Reading a nanobody interface on a KTSC domain protein

The starting design was a 126-residue nanobody, modelled with its CDR1 and CDR3 loops and a little framework resting against the strands and neighbouring loops of a KTSC domain-containing protein from Deinococcus. Plausible as they may look, all the structures and binding effects described here were computed, not measured.

Target sequence: MQRTPVTSSVIKSAGYDPRTRVLEIELHNASVYRYYDLDSEAYQQFLDAPSKGTHLNQMIKPNYIYNEVTSDIEDEENHSLM

Starting nanobody: QVQLVESGGGLVQAGGSLRLSCAASGRKSYAIFSGWFRQAPGKEREIVGAIETGTGRTYYADSVRGRVTISRDYAQNTVYLQMNSLKPEDTAVYYCAAARRIIRNWNNAEGEYDYWGQGTQVTVSS

Structure prediction before any mutation:
Amino acid sequence: MQRTPVTSSVIKSAGYDPRTRVLEIELHNASVYRYYDLDSEAYQQFLDAPSKGTHLNQMIKPNYIYNEVTSDIEDEENHSLM
Amino acid sequence: QVQLVESGGGLVQAGGSLRLSCAASGRKSYAIFSGWFRQAPGKEREIVGAIETGTGRTYYADSVRGRVTISRDYAQNTVYLQMNSLKPEDTAVYYCAAARRIIRNWNNAEGEYDYWGQGTQVTVSS
């Protein structure tokens, strides 16, 4: 997923796919998180938030399933797939 | 509360093709992992393959690799299993399954799936 930089003390970049309803957040500490089943309106509220870090912690994390993206892609991916 | 309904099973001659569908409905029907399983007579249920939401990454058992394709239509909340070059040993009941979590070991994860369909029979005649 392509991410674009955002202005935040915590968040480095964000990307959203309205087809899959997945939000991907890169933090300045290099951690990457995916949030699932998030509609376009919820993403727009995140983009418009005065503090994206606060919005993530108060409005997104409590309401959506998420996981940290890990390098296990290299172990199970079968690199021949695309 | 979540309902998974398989369709597209039936009788087909060896070398033929079938496309199975798995339509999901109900509250919290959004799946993070979807899988296809099969159980042949006298055998344990085995995974055929899986698809991960977000990445679109697919995983296939060696026994079917190169002959099947898993895809998803997010708007219709439906997962497909396209099967080609069918063999008599592909005869089984096919089940779709869904998980609302990340599955780290896709090929040994039957217990990680939260919801299961009723199954659809595929019979491949020689």

Residues are numbered sequentially along each chain, without an antibody numbering scheme. In the binder's CDR1, Y30 hydrogen-bonded to the backbone of target T20 and lay against target R21, Y36 and D37, while I32 nestled against target Y36 and I65. The binder's framework Y74 covered target R19 and T20. From CDR3, R100 leaned on target I65 and I102 on target N67. Every mutation below was made in the binder, on the best design up to that point, called the incumbent.

With the binder carrying Y30→R/R57→L, its affinity was predicted to fall. Y30 had supplied both a ring and a hydrogen bond, whereas R57 in CDR2 had only grazed target E77. The variant could not be placed with confidence, so its contacts were unknown, and neither mutation could be blamed alone.

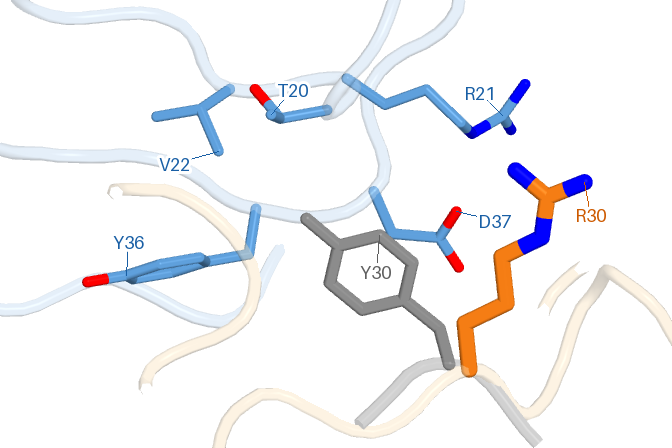
Y30→R laid onto the earlier pose near target T20, R21, Y36 and D37, with the old side chain gray, the new one orange and target residues blue. Each close-up shows one of several predicted models, with close polar atoms joined by dashes; only those that persist from model to model count as bonds in the text.

Given N105→K in CDR3, the variant was expected to outbind the incumbent. The asparagine had made no lasting contact, but the lysine brushed target E74 and E76. A positive charge plausibly suited this acidic stretch, even without a firm salt bridge. The pose also moved, bringing binder F33, Y59 and I102 against target I73. This variant became the incumbent.

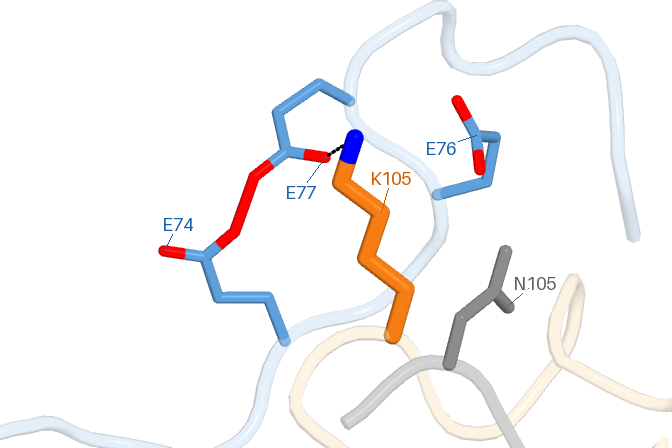
N105→K with target E74, E76 and E77.

For Y59→W in CDR2, the predicted affinity came out about level. Tyrosine and tryptophan both rested on target I73, so the larger ring found no new partner and apparently added little. The incumbent kept its tyrosine.

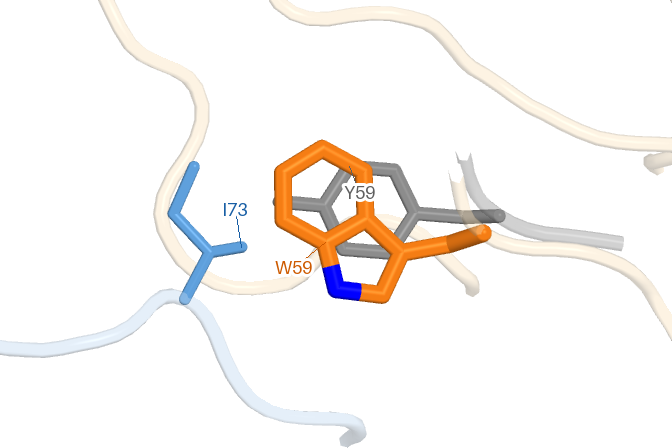
Y59→W with target I73.

When the binder carried I32→N/F33→V in CDR1, its computed affinity dropped sharply, and no reliable pose emerged. I32 had sat against target Y36 and I65, and F33 against target I73. Putting a polar amide on a hydrophobic patch could have been costly, as could shrinking the ring next door, but the two effects were not separated.

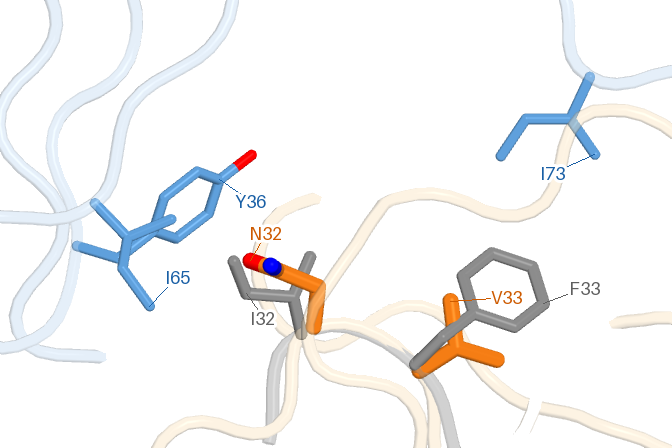
I32→N/F33→V laid onto the earlier pose, with target Y36, I65 and I73.

Given G54→Y/G56→E in CDR2, the variant was expected to surpass the incumbent by a wide margin. G54 had only skimmed target Y36, and G56 had no steady partner. Now Y54 hydrogen-bonded to the backbone of target M1 and spread over target M1, T20, V22 and R34, while E56 formed a salt bridge with target R19. In the shifted pose, binder T53 settled on target Y36, and binder F33, Y59 and I102 lost their packing on target I73. The pair supplied both a broad ring and a complementary charge, though this variant could not show which mattered more. Both were carried forward.

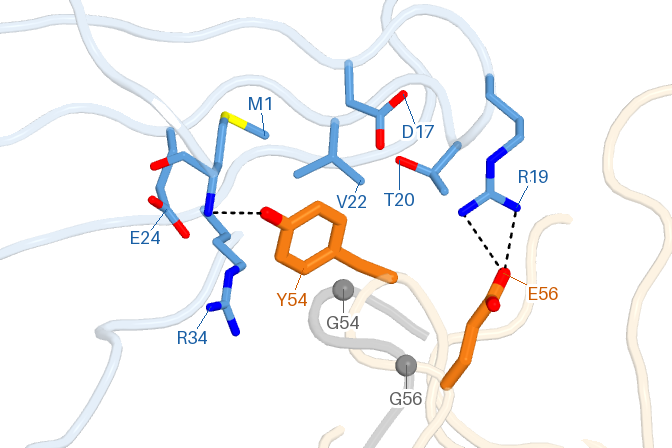
G54→Y/G56→E with target M1, R19, T20, V22 and R34.

For T55→Q/R57→W, also in CDR2, the prediction was a steep decline in affinity. Glutamine grazed target R34 just as threonine had. R57 had hovered by target I73 and E74, whereas W57 lay against target D75. The binder shifted, adding contacts from its Y30 to target R21 and its I102 to target Y36. Swapping a cation for a bulky ring beside acidic residues may have hurt, but the contacts did not clearly explain the loss.

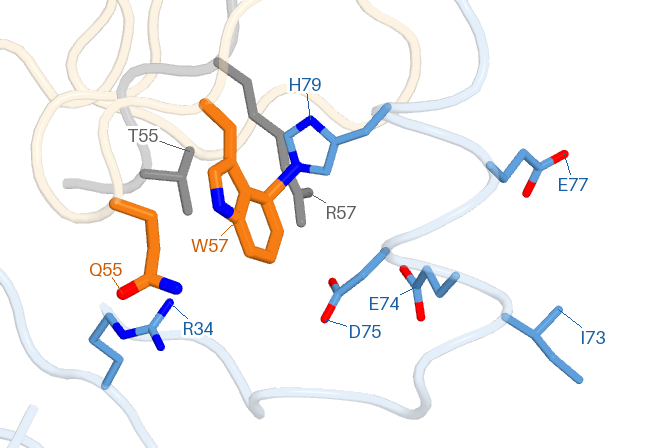
T55→Q/R57→W with target R34, I73, E74 and D75.

With I102→Y in CDR3, the binder's modelled affinity fell a long way. The isoleucine had been in light contact with target Y36 and N67, and the tyrosine pressed more fully on N67 as the pose changed. Closer contact was thus no guarantee of improvement. Perhaps the ring could fit only by displacing the binder.

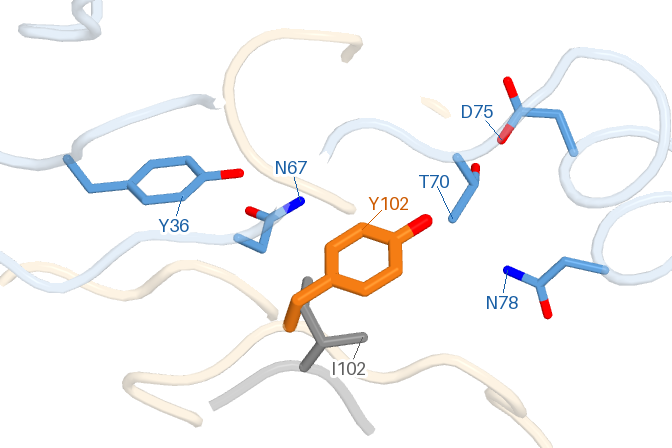
I102→Y with target Y36 and N67.

Given Y30→N, the variant was expected to fall far short of the incumbent. The tyrosine had hydrogen-bonded to the backbone of target T20 and packed against target Y36 and D37. With asparagine, no trustworthy pose was found. An amide can form hydrogen bonds too, but it probably lacked the reach and flat surface needed here.

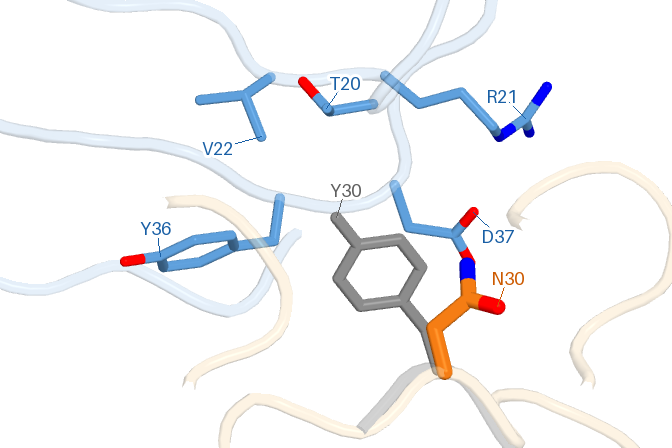
Y30→N laid onto the earlier pose, with target T20, Y36 and D37.

For T53→S in CDR2, the predicted affinity went up. Threonine had packed against target Y36, which serine only just reached, and in the adjusted pose binder Y54 gained a contact with target D17. Removing one methyl group may have given the loop room to seat itself better. The serine joined the incumbent.

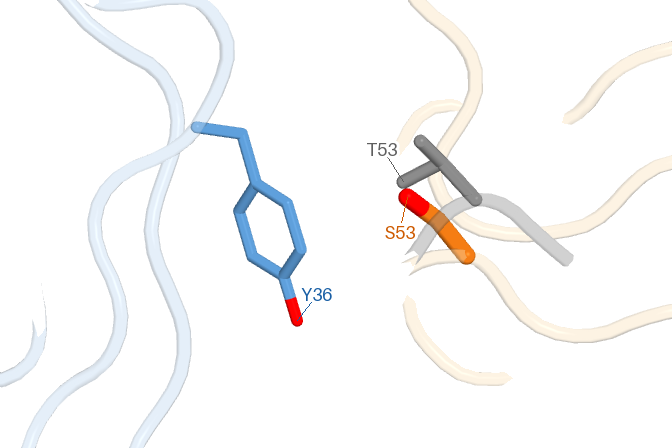
T53→S with target Y36.

With the binder carrying Y30→R alone, its affinity was predicted to drop steeply. Y30 had still held the backbone of target T20 and the patch at target Y36 and D37, and the arginine variant had no dependable pose. Since a short amide and a long cation had each fared badly, the aromatic ring seemed important. Nearby target R19 and R21 might also have repelled an arginine.

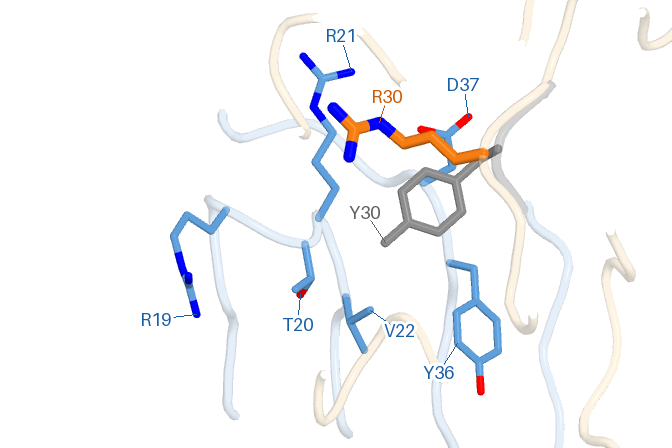
Y30→R with target R19, T20, R21, Y36 and D37.

Given Y54→G/N107→E, the variant was expected to bind far more weakly than the incumbent. The pose shifted, and glycine retained only a faint touch on target T20 and V22, giving up the hydrogen bond to target M1 and the ring's broad packing. Position 107 in CDR3 had no steady contact before or after. The missing ring was the visible change, but a double mutation could not establish it as the cause.

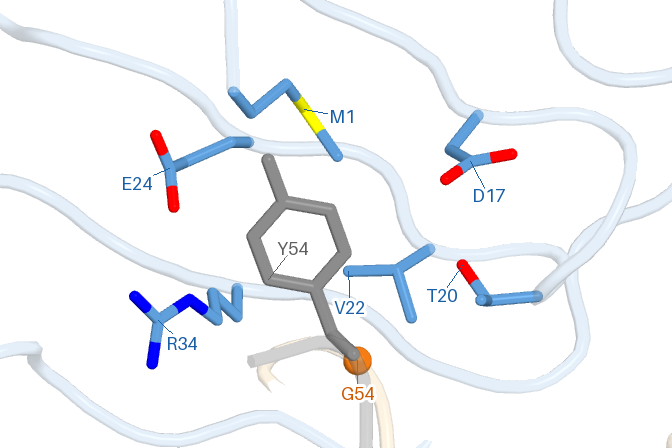
Y54→G with target M1, D17, T20, V22 and R34.

For Y54→G alone, the predicted affinity held about steady. The same tyrosine contacts disappeared, but the binder resettled, with its Y30 on target R21, its F33 on target I73 and its E52 in a salt bridge with target R34. These gains may have compensated. The comparison implicated N107→E in the previous loss, at least alongside G54, perhaps through repulsion from the target's acidic stretch or a change in loop shape. It also hinted that E56 had contributed much of the earlier CDR2 gain, although E56 was never tested alone. The incumbent kept Y54.

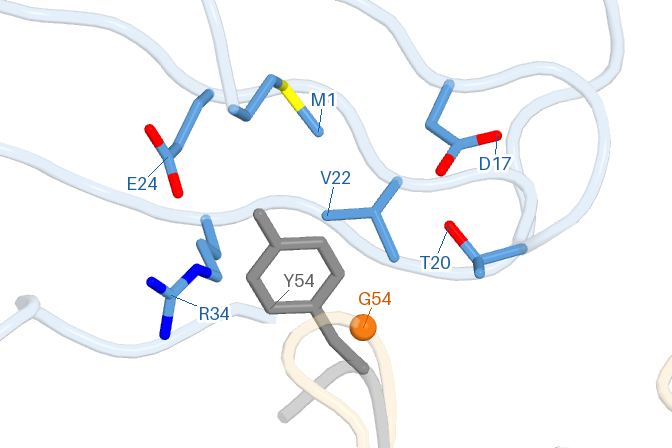
Y54→G alone, with target M1, D17, T20, V22 and R34.

When the binder carried F33→Y/S53→T, its computed affinity fell heavily. F33 had no steady contact in the incumbent, Y33 brushed target L81, and T53 packed on target Y36 again. As the pose moved, binder Y54 left target D17, binder Y30 reached target R21, and binder R100 exchanged its packing on target I65 for a salt bridge with target D37. Restoring threonine undid an earlier gain, and the added hydroxyl at 33 may have compounded the cost.

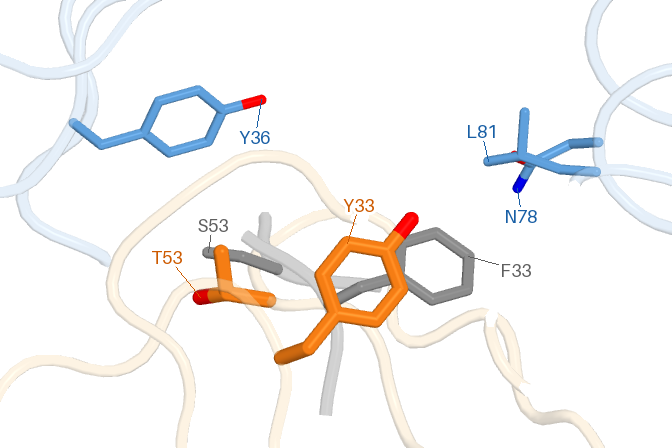
F33→Y/S53→T with target Y36, N78 and L81.

Given R57→K, the variant was expected to roughly equal the incumbent. The arginine by then had no persistent partner, and the lysine just grazed target D75 in a shifted pose. Keeping the positive charge at this peripheral position apparently changed little. The incumbent retained R57.

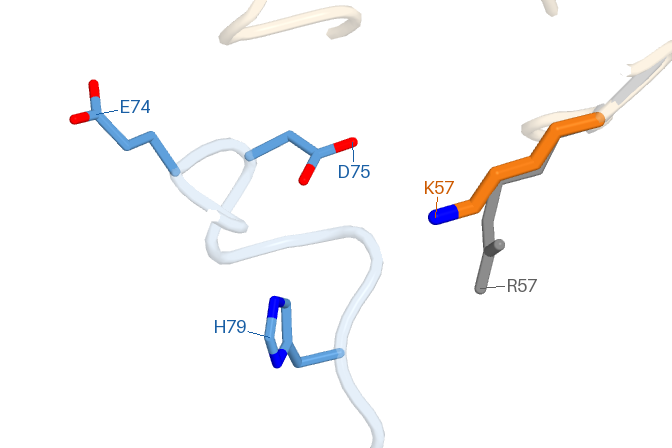
R57→K with target E74, D75 and H79.

For R100→F/I102→W in CDR3, the prediction was much lower affinity, with no well-defined pose. R100 had rested on target I65 and I102 on target N67. Two rigid rings may have crowded this edge, consistent with the result for tyrosine at 102, but the lost charge at 100 could also have mattered.

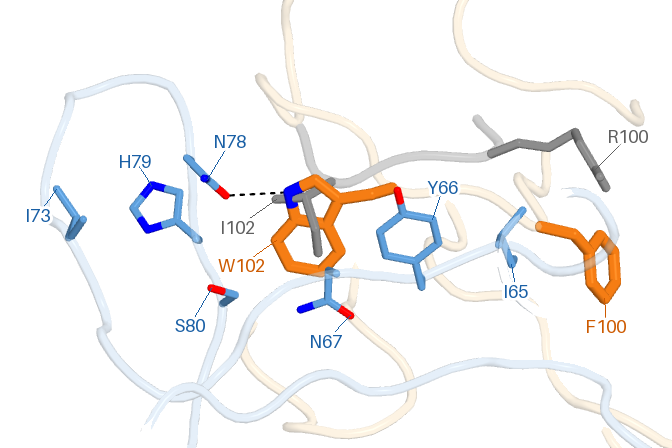
R100→F/I102→W with target I65, Y66 and N67.

With F33→W/Y54→H, the binder's modelled affinity dropped sharply, and its placement became uncertain. Y54 had covered the patch around target M1 and V22, while F33 had no stable partner. Because even glycine had been tolerated at 54, suspicion leaned toward the bulky tryptophan disturbing the binder's own loops, though histidine could have brought a penalty of its own.

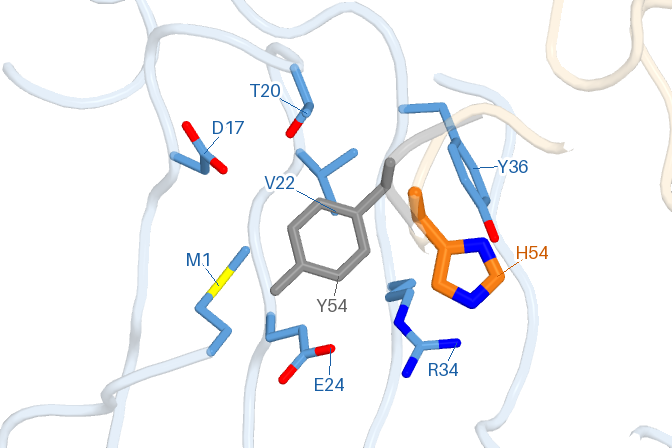
Y54→H with target M1, D17, T20, V22 and R34.

Given R57→T/I103→M, the variant was expected to trail the incumbent badly. Neither position, in CDR2 and CDR3 respectively, held a steady contact before or after, although the pose moved and binder Y54 lost target D17. The contacts explained little. Every variant that removed the charge at 57 had ranked lower, but each had also carried a second mutation.

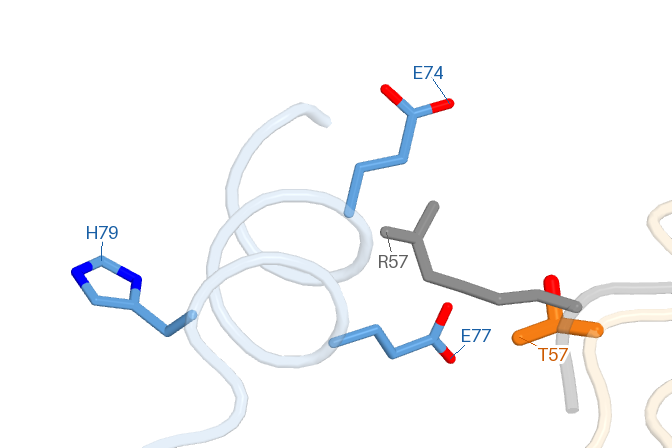
R57→T with target E74, E77 and H79.

The best design overall carried T53→S/G54→Y/G56→E/N105→K. It was predicted to bind far better than the start, with a moderately confident interface.

Final nanobody: QVQLVESGGGLVQAGGSLRLSCAASGRKSYAIFSGWFRQAPGKEREIVGAIESYTERTYYADSVRGRVTISRDYAQNTVYLQMNSLKPEDTAVYYCAAARRIIRKWNNAEGEYDYWGQGTQVTVSS

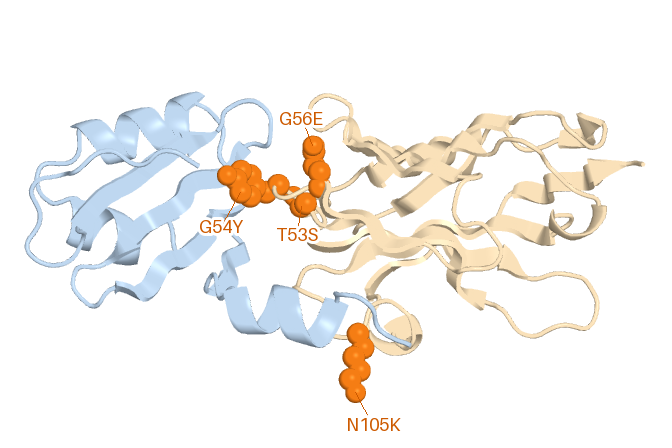
The final complex, with the target pale blue, the binder pale orange and side chains that differ from the start as orange spheres.

The predictions favored a binder with tyrosine at 30, packed on target Y36 and D37 and hydrogen-bonded to the backbone of target T20. Around it, the preferred design kept hydrophobic I32 against target Y36 and I65, R100 on target I65, compact I102 on target N67 and Y74 over target R19 and T20, although Y74 was never varied. In CDR2, they favored a small serine at 53 and an acid at 56 facing target R19, with a tyrosine at 54 that made extensive contacts yet could give way to glycine. Lysine at 105 was preferred despite having no steady final contact. The clearest things to avoid were arginine or asparagine at 30 and tyrosine at 102. On the weaker evidence of paired mutations, the predictions also discouraged a polar residue at 32, replacing F33, a ring at 100, removing the positive charge at 57 and adding an acid at 107.